# A minibinder for an alphaproteobacterial stress-response A/B barrel domain-containing protein

Target sequence: MLKHCVFVDFQPQYTQEERDAVLAGFAEVAADVPGMLDYCFGPNLDFENKSPAYRDGFVVTFENRDALLAYANHPHHMALGARMVAMCNGGYDGIIVFDLSV

Starting binder: SLEEELRELIREKFGGDEEKERLLLEMAEKVMDAVAEGKSRKALYKIYEEFHQAYDLDSDDLVYAFYVGYTIGQLIAAERAQ

Predicted complex (target, then binder):
Amino acid sequence: MLKHCVFVDFQPQYTQEERDAVLAGFAEVAADVPGMLDYCFGPNLDFENKSPAYRDGFVVTFENRDALLAYANHPHHMALGARMVAMCNGGYDGIIVFDLSV
Amino acid sequence: SLEEELRELIREKFGGDEEKERLLLEMAEKVMDAVAEGKSRKALYKIYEEFHQAYDLDSDDLVYAFYVGYTIGQLIAAERAQ
């Protein structure tokens, strides 16, 4: 079972509503992927003051790697990813990804 | 052809606005070609960023144009791999 964890350095002009709308869009894509088990997203509360640049994140749970790859290569995911990257400080480099075996 | 299907989809969606149609078709064709050539995810996203920064285009329209370019590009890549 895999946790696909994505953390986002959104530019400061984007409101929480705009950020939530983007992250919620990925939930719609994930719901269409066989083997997607769960999706959640929200603001980074950064209780230990370790990651202040990463304003928000999301976690998708997949049964296996084939499900993750189907999600990652989905045309709608790619298009929403392009939009999200354009909203980041540093573009593509403003996103950090962890893929955890659980 | 798959290239003509791309043009038809963009015209169907944006045909009431000649300037918007032209720009979004240009972006979609660049995405399609890059996908068919096997360019990286980062390279694809840079195409979107360049159009977003250069023109006053709605992000929903950019997302749609990127989506169809990517989809058609994948189909072209699949045909070439046979």
């Amino acid at each position: 079972m895999l946790k696909h964890c994505v953390f986002v350095d959104f530019q400061p002009q984007y409101t929480q509503e705009e950020r939530d709308a983007v992250l919620a869009g990925f939930a719609e894509v994930a719901a269409d992927v066989p083997g997607m088990l769960d999706y959640c997203f929200g603001p980074n509360l950064d209780f230990e003051n370790k990651s202040p640049a990463y304003r928000d994140g999301f976690v998708v749970t997949f049964e296996n790697r084939d499900a993750l790859l189907a999600y990652a290569n989905h045309p709608h995911h790619m298009a929403l990813g392009a939009r999200m990257v354009a909203m980041c400080n540093g573009g593509y480099d403003g996103i950090i990804v962890f893929d955890l075996s659980v | 052809s798959l290239e003509e299907e791309l043009r038809e989809l963009i015209r169907e969606k944006f045909g009431g606005d000649e300037e918007k149609e032209r720009l979004l078709l240009e972006m979609a064709e660049k995405v399609m070609d890059a996908v068919a050539e096997g360019k990286s995810r980062k390279a694809l996203y840079k195409i979107y960023e360049e159009f977003h920064q250069a023109y006053d285009l709605d992000s929903d329209d950019l997302v749609y144009a990127f989506y169809v370019g990517y989809t058609i590009g994948q189909l072209i890549a699949a045909e070439r791999a046979q």

All structures and outcomes here come from a structure prediction model, and real binding may differ.

## Helices 3 and 4 of the binder

The first step changes the binder's Arg41 to Tyr, Leu44 to Phe, Glu49 to Leu and Tyr67 to Met. On the target, Arg41 hydrogen-bonds to the Ala72 backbone and lies against Met78 and Tyr92, Leu44 grazes Met78, Glu49 meets Val85 and Ala86, and Tyr67 covers Pro75 and His76. Predicted binding is much weaker. Tyr41 loses the hydrogen bond and most packing, a plausible cause, though no substitution is isolated.

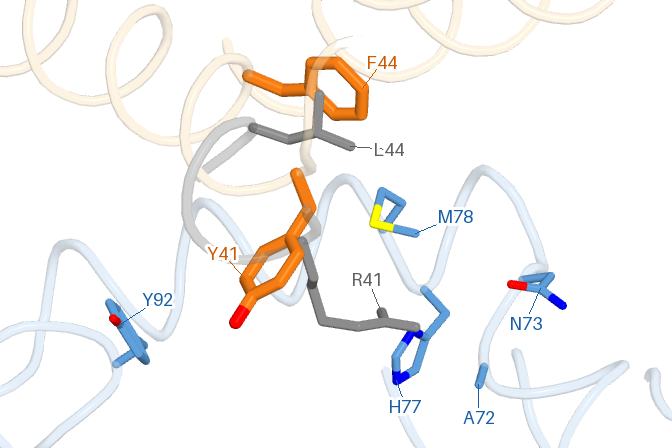
Arg41 to Tyr and Leu44 to Phe near target Ala72, Met78 and Tyr92, with old side chains gray, new ones orange and target residues blue. Each close-up shows one of several predicted models, with close polar atoms joined by dashes; the text follows the consensus of the predictions, so the two can differ.

Next, Tyr67 to Ser alone removes the helix 4 ring resting on target Pro75 and His76. Predicted binding weakens. Serine only brushes these residues and is probably too short to cover them.

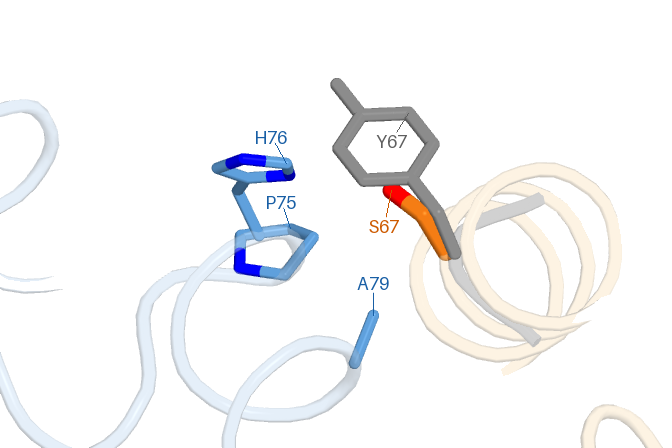
Tyr67 to Ser beside target Pro75, His76 and Ala79.

Arg41 to Phe, Lys42 to Arg, Tyr45 to Leu and Thr71 to Asp come together. Besides Arg41's contacts, this involves Lys42's salt bridge to target Asp93, Thr71's light touch on Pro75, and Tyr45's broad seat on Met78, Gly81, Ala82, Val85 and Tyr92. The result is far weaker predicted binding. No reliable pose emerges, so contacts cannot identify the cause.

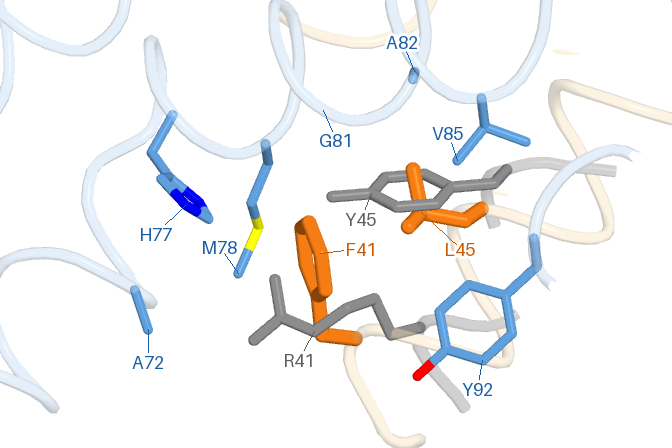
Tyr45 to Leu and Arg41 to Phe near target Met78, Val85 and Tyr92.

Another step combines Tyr45 to Phe, Glu49 to Met, Phe66 to Leu and Tyr67 to Arg. Phe66, on helix 4, shares target Met78 and Ala82 with Tyr45 and also touches Ala79. Predicted binding falls sharply, and the binder's placement is uncertain. Altering both rings may disturb a shared hydrophobic patch.

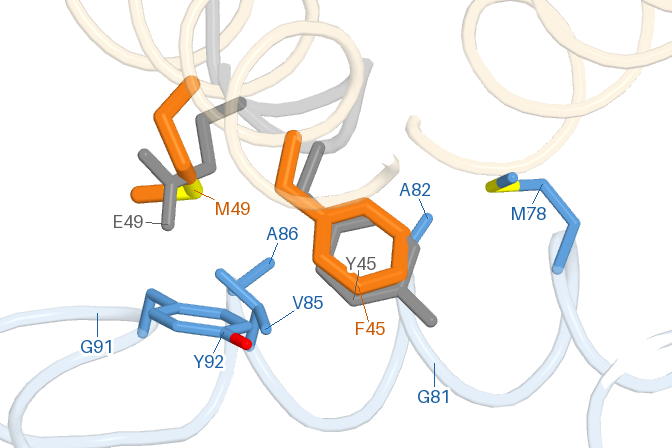
Tyr45 to Phe and Glu49 to Met near target Met78, Val85 and Ala86.

## The target surface from Pro75 to Arg83

Tyr67 to Glu puts an acid in place of the binder's ring over Pro75 and His76. Predicted binding is stronger. Glu67 still lies against both and adds a hydrogen bond to His76, which likely explains the gain, even though Lys42 loses its salt bridge. This becomes the parent sequence, on which further substitutions are made.

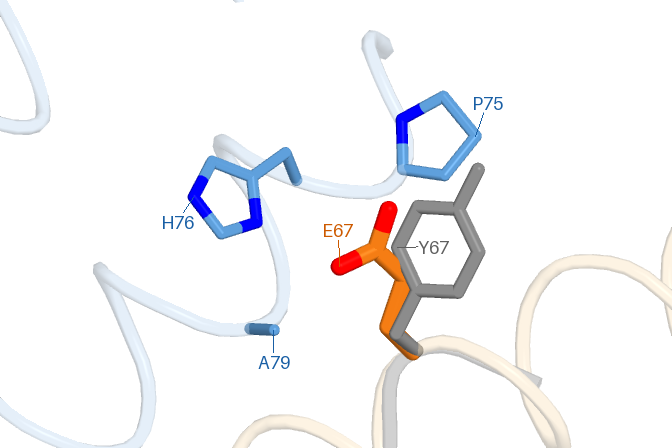
Tyr67 to Glu beside target Pro75 and His76.

The binder now takes Arg11 to Gln, Lys42 to Arg, Phe51 to Tyr and Val63 to Thr. Arg11 and Phe51 make no lasting target contact, while Lys42 touches target Tyr92 and Val63 touches Arg83. The model predicts stronger binding, and all four carry forward. Arg42 restores the Asp93 salt bridge and Thr63 settles against Ala79. The binder's Glu67 also reaches Ala79, its Tyr70 packs against target Asn73, and its Gln74 hydrogen-bonds to that residue's backbone. Helix 4 may be better seated, but no single substitution can be credited.

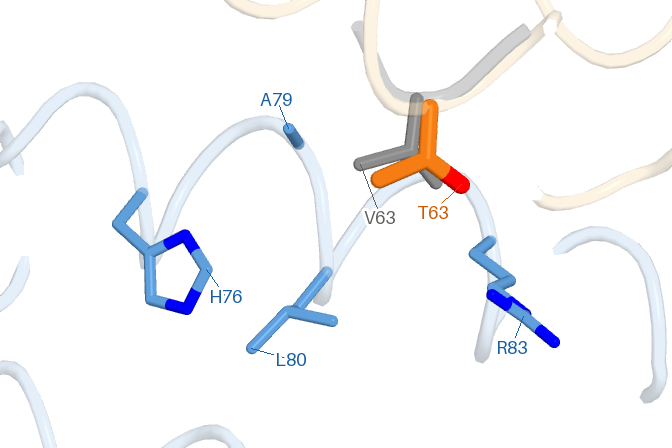
Val63 to Thr near target Ala79 and Arg83.

Glu67 to Met replaces the side chain that hydrogen-bonds to target His76 and lies along Pro75 and Ala79. Binding is predicted to be weaker. Methionine keeps the packing but not the bond, and the new Asn73 contacts go too, suggesting that nonpolar contact alone is less useful here.

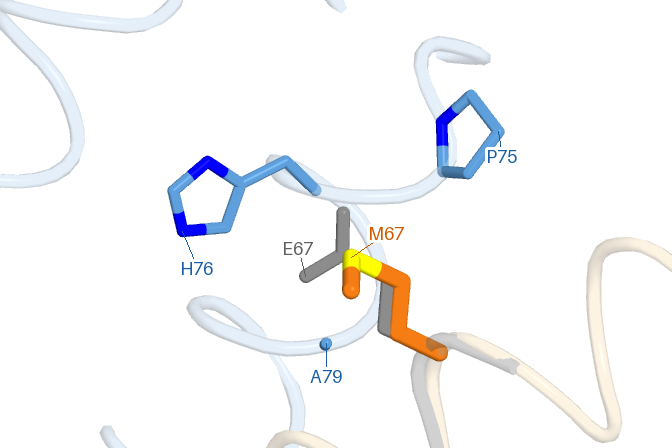
Glu67 to Met beside target Pro75, His76 and Ala79.

Tyr45 to Phe and Phe66 to Leu, both over target Met78 and Ala82, are joined by Ser59 to Glu and Thr63 to Ile. Ser59 rests against target Arg83, and Thr63 against Ala79. Predicted binding is much weaker, without a dependable pose. The same ring substitutions gave this result earlier, which casts suspicion on them without separating them.

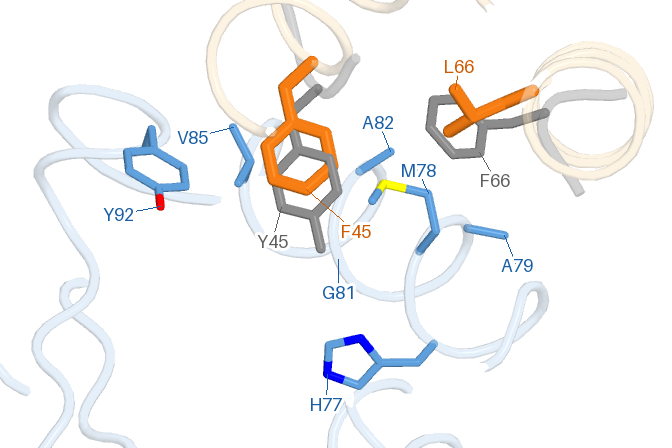
Tyr45 to Phe and Phe66 to Leu around target Met78 and Ala82.

Glu67 to Val puts a short, branched side chain where the acid bonds to target His76. A large drop in predicted binding follows. Valine touches Pro75 and His76 but makes no hydrogen bond and misses Ala79, while Thr63 also leaves Ala79 and the Asn73 contacts thin out. Its shorter reach and poorer fit to a helix may explain why it fares worse than methionine.

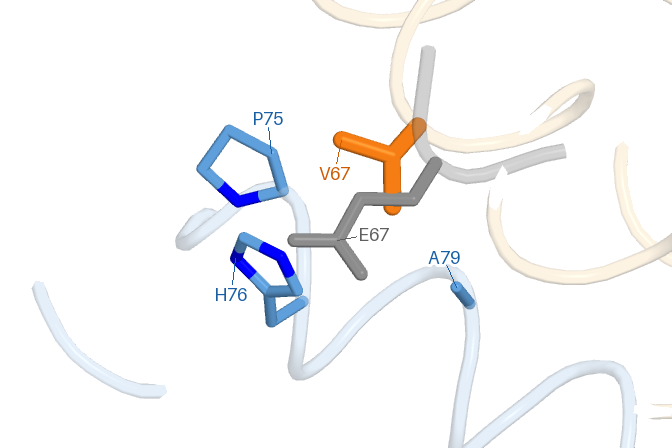
Glu67 to Val beside target Pro75, His76 and Ala79.

## The target's Ala72 to Tyr92 face

This step makes Tyr45 to Gly, His52 to Tyr, Ser59 to Asp and Phe66 to Ile. Along with the rings on target Met78, it alters His52, which touches Ala86, and Ser59, which touches Arg83. Predicted binding is far weaker, and the model cannot place the binder with confidence. Glycine removes a broadly packed side chain and tends to loosen helices, so it is a likely contributor.

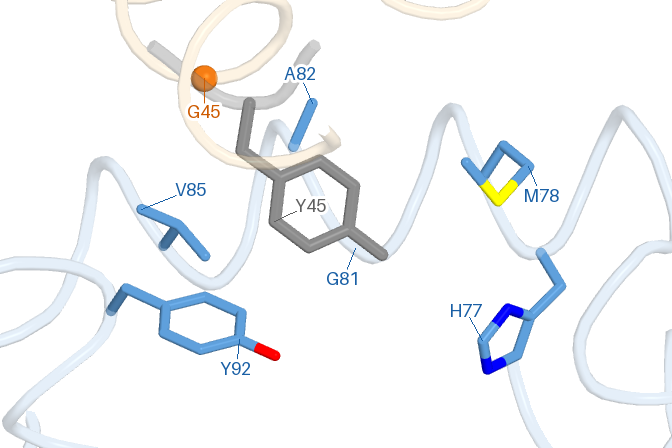
Tyr45 to Gly near target Met78, Gly81, Ala82, Val85 and Tyr92.

Asp60 to Glu lengthens the helix 4 acid that forms a salt bridge with target Arg83. Predicted binding comes out weaker. Glu60 hardly reaches Arg83, and the Asn73 contacts diminish. Since the charge is unchanged, the extra carbon probably misplaces the carboxylate.

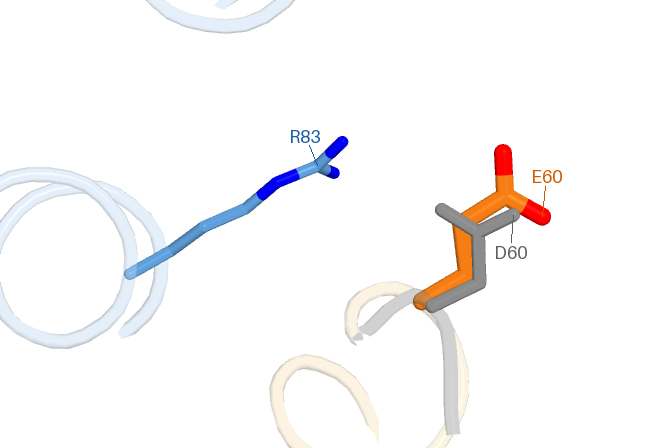
Asp60 to Glu beside target Arg83.

Arg41 to Lys, Leu44 to Arg, Glu49 to Ala and Glu67 to Arg arrive together. In the parent sequence, Arg41 and Glu67 hydrogen-bond to target Ala72 and His76 respectively, Leu44 lies on Met78, and Glu49 grazes Gly91. Predicted binding weakens greatly. Both hydrogen bonds vanish, as does Tyr70's bond to the target's Asn73 backbone, and Arg44 only skims Met78. These losses may add up.

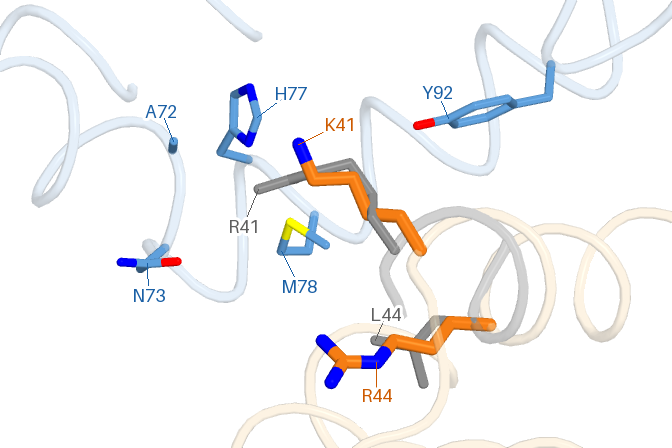
Arg41 to Lys and Leu44 to Arg near target Ala72, Met78 and Tyr92.

The following step brings Leu2 to His, Asp33 to Glu, Leu44 to Ile and Glu67 to Tyr. Leu2 and Asp33 have no steady target contact, whereas Leu44 meets Met78 and Glu67 bonds to His76. Weaker binding is predicted. Ile44 leaves Met78 and Tyr67 lacks the hydrogen bond, although Arg41 gains one to target Asn73. This fits the earlier preference for glutamate at 67.

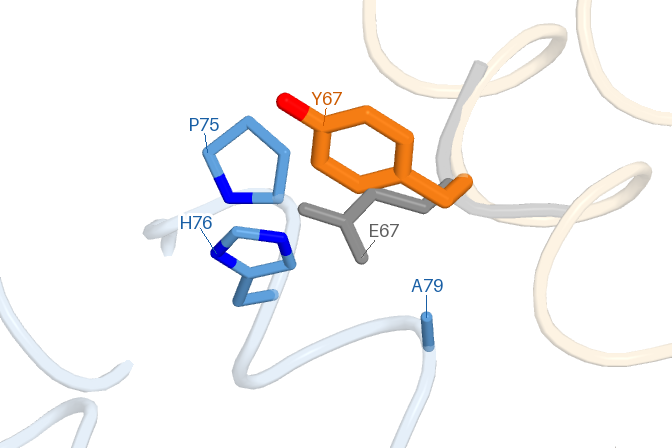
Glu67 to Tyr beside target Pro75, His76 and Ala79.

Thr63 to Ile enlarges the binder residue resting on target Ala79 and removes its hydroxyl. Predicted binding declines. Ile63 leans on Arg83 instead, and both Asp60's salt bridge and Tyr70's hydrogen bond are lost. The extra bulk may push Arg83 away from Asp60.

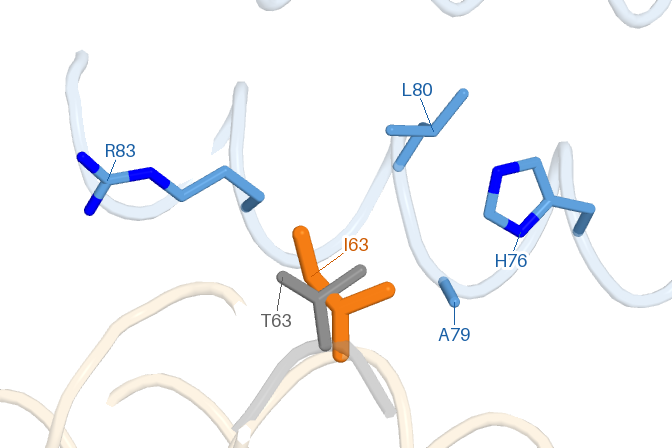
Thr63 to Ile near target Ala79 and Arg83.

Arg41 to Asp shortens and reverses the charge of the helix 3 residue spanning target Ala72, Met78 and Tyr92. Predicted binding is weaker. Asp41 retains only Met78, and Tyr70 lets go of Asn73. Aspartate cannot donate a hydrogen bond to a backbone carbonyl and is probably too short to reach Tyr92.

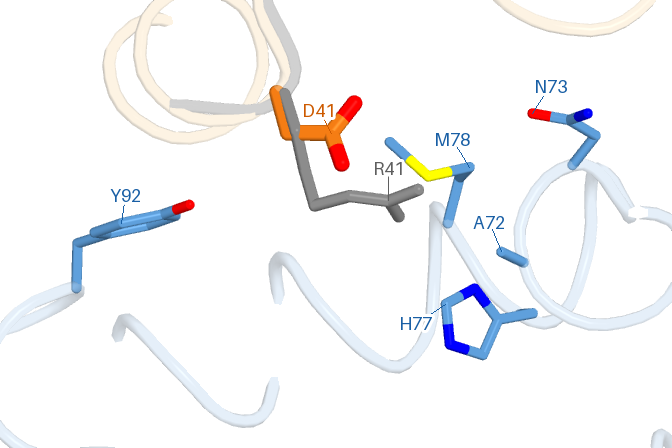
Arg41 to Asp near target Ala72, Met78 and Tyr92.

Glu49 to Asp, Thr63 to Val, Phe66 to Met and Glu67 to Ser form another step. Glu49 grazes target Gly91, the other three share Ala79, and Glu67 bonds to His76. Predicted binding drops steeply. Met66 keeps phenylalanine's partners and Val63 touches Ala79 and Arg83, but Ser67 makes only faint contact and the bonds to Asn73 disappear. Serine's earlier result makes it a likely contributor.

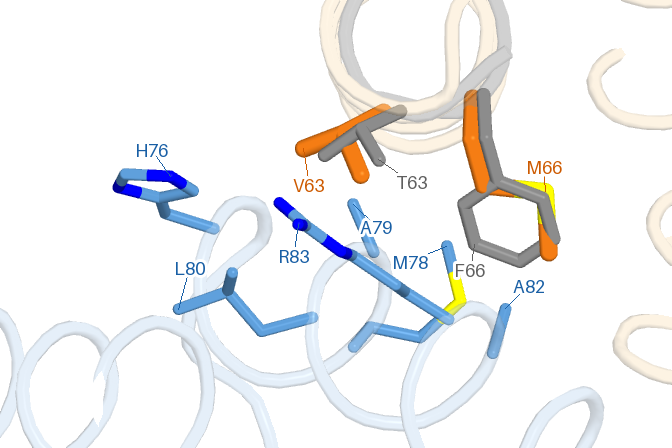
Phe66 to Met and Thr63 to Val near target Met78, Ala79 and Arg83.

Arg42 to Trp, Tyr48 to Asp, His52 to Trp and Asp60 to Tyr are made together. Arg42 and Asp60 form salt bridges with target Asp93 and Arg83, Tyr48 covers Ala82, Arg83 and Ala86, and His52 meets Ala86. Predicted binding is much weaker, with no trustworthy pose. Removing both charge pairs while placing an acid against a largely nonpolar patch could account for this.

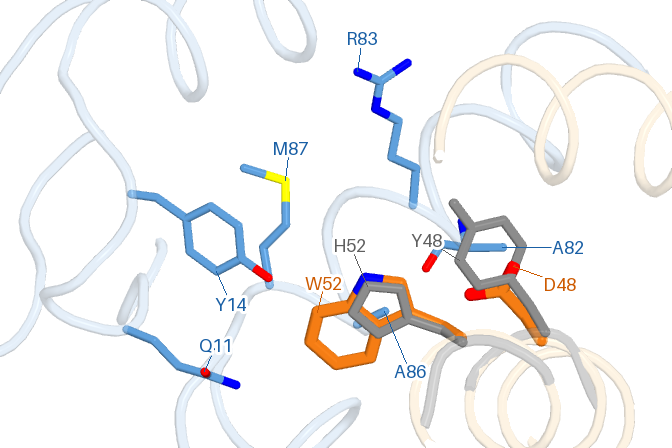
Tyr48 to Asp and His52 to Trp, overlaid on the parent's pose near target Ala82, Arg83 and Ala86.

## What the target asks of a binder

The best design carries Arg11 to Gln, Lys42 to Arg, Phe51 to Tyr, Val63 to Thr and Tyr67 to Glu. Its interface is confidently modelled, and its predicted binding is much stronger than the starting binder's.

Final binder: SLEEELRELIQEKFGGDEEKERLLLEMAEKVMDAVAEGKSRRALYKIYEEYHQAYDLDSDDLTYAFEVGYTIGQLIAAERAQ

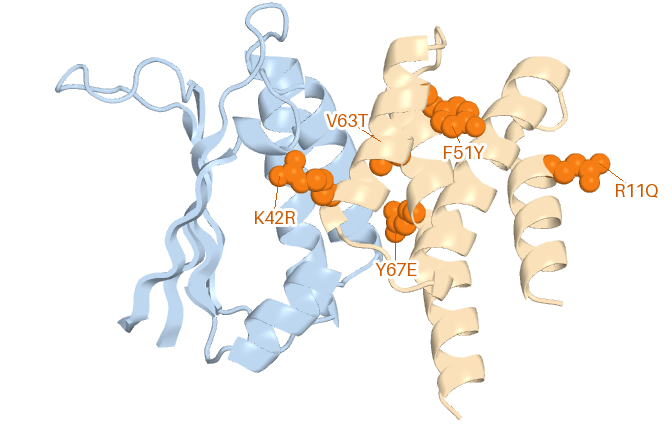
The final complex, with the target pale blue, the binder pale orange and side chains differing from the start as orange spheres.

The predictions favor keeping the binder's Tyr45, Tyr48 and Phe66, flanked by Leu44 and His52, over the target's largely nonpolar surface at Met78, Ala82, Val85 and Ala86. These positions changed only in combinations, so their individual needs are uncertain, but every variant altering Tyr45 lost a reliable pose.

Around that patch, the predictions favor closely fitted polar side chains: Glu67 for target His76, Asp60 for Arg83, Arg41 for the Ala72 backbone and a compact Thr63 against Ala79. Arg42 pairs with target Asp93, while Tyr70 and Gln74 hold the Asn73 backbone through contacts that often fade in weaker variants. The predictions argue against short or nonpolar residues at binder position 67, a longer acid at 60, added bulk at 63 and aspartate at 41.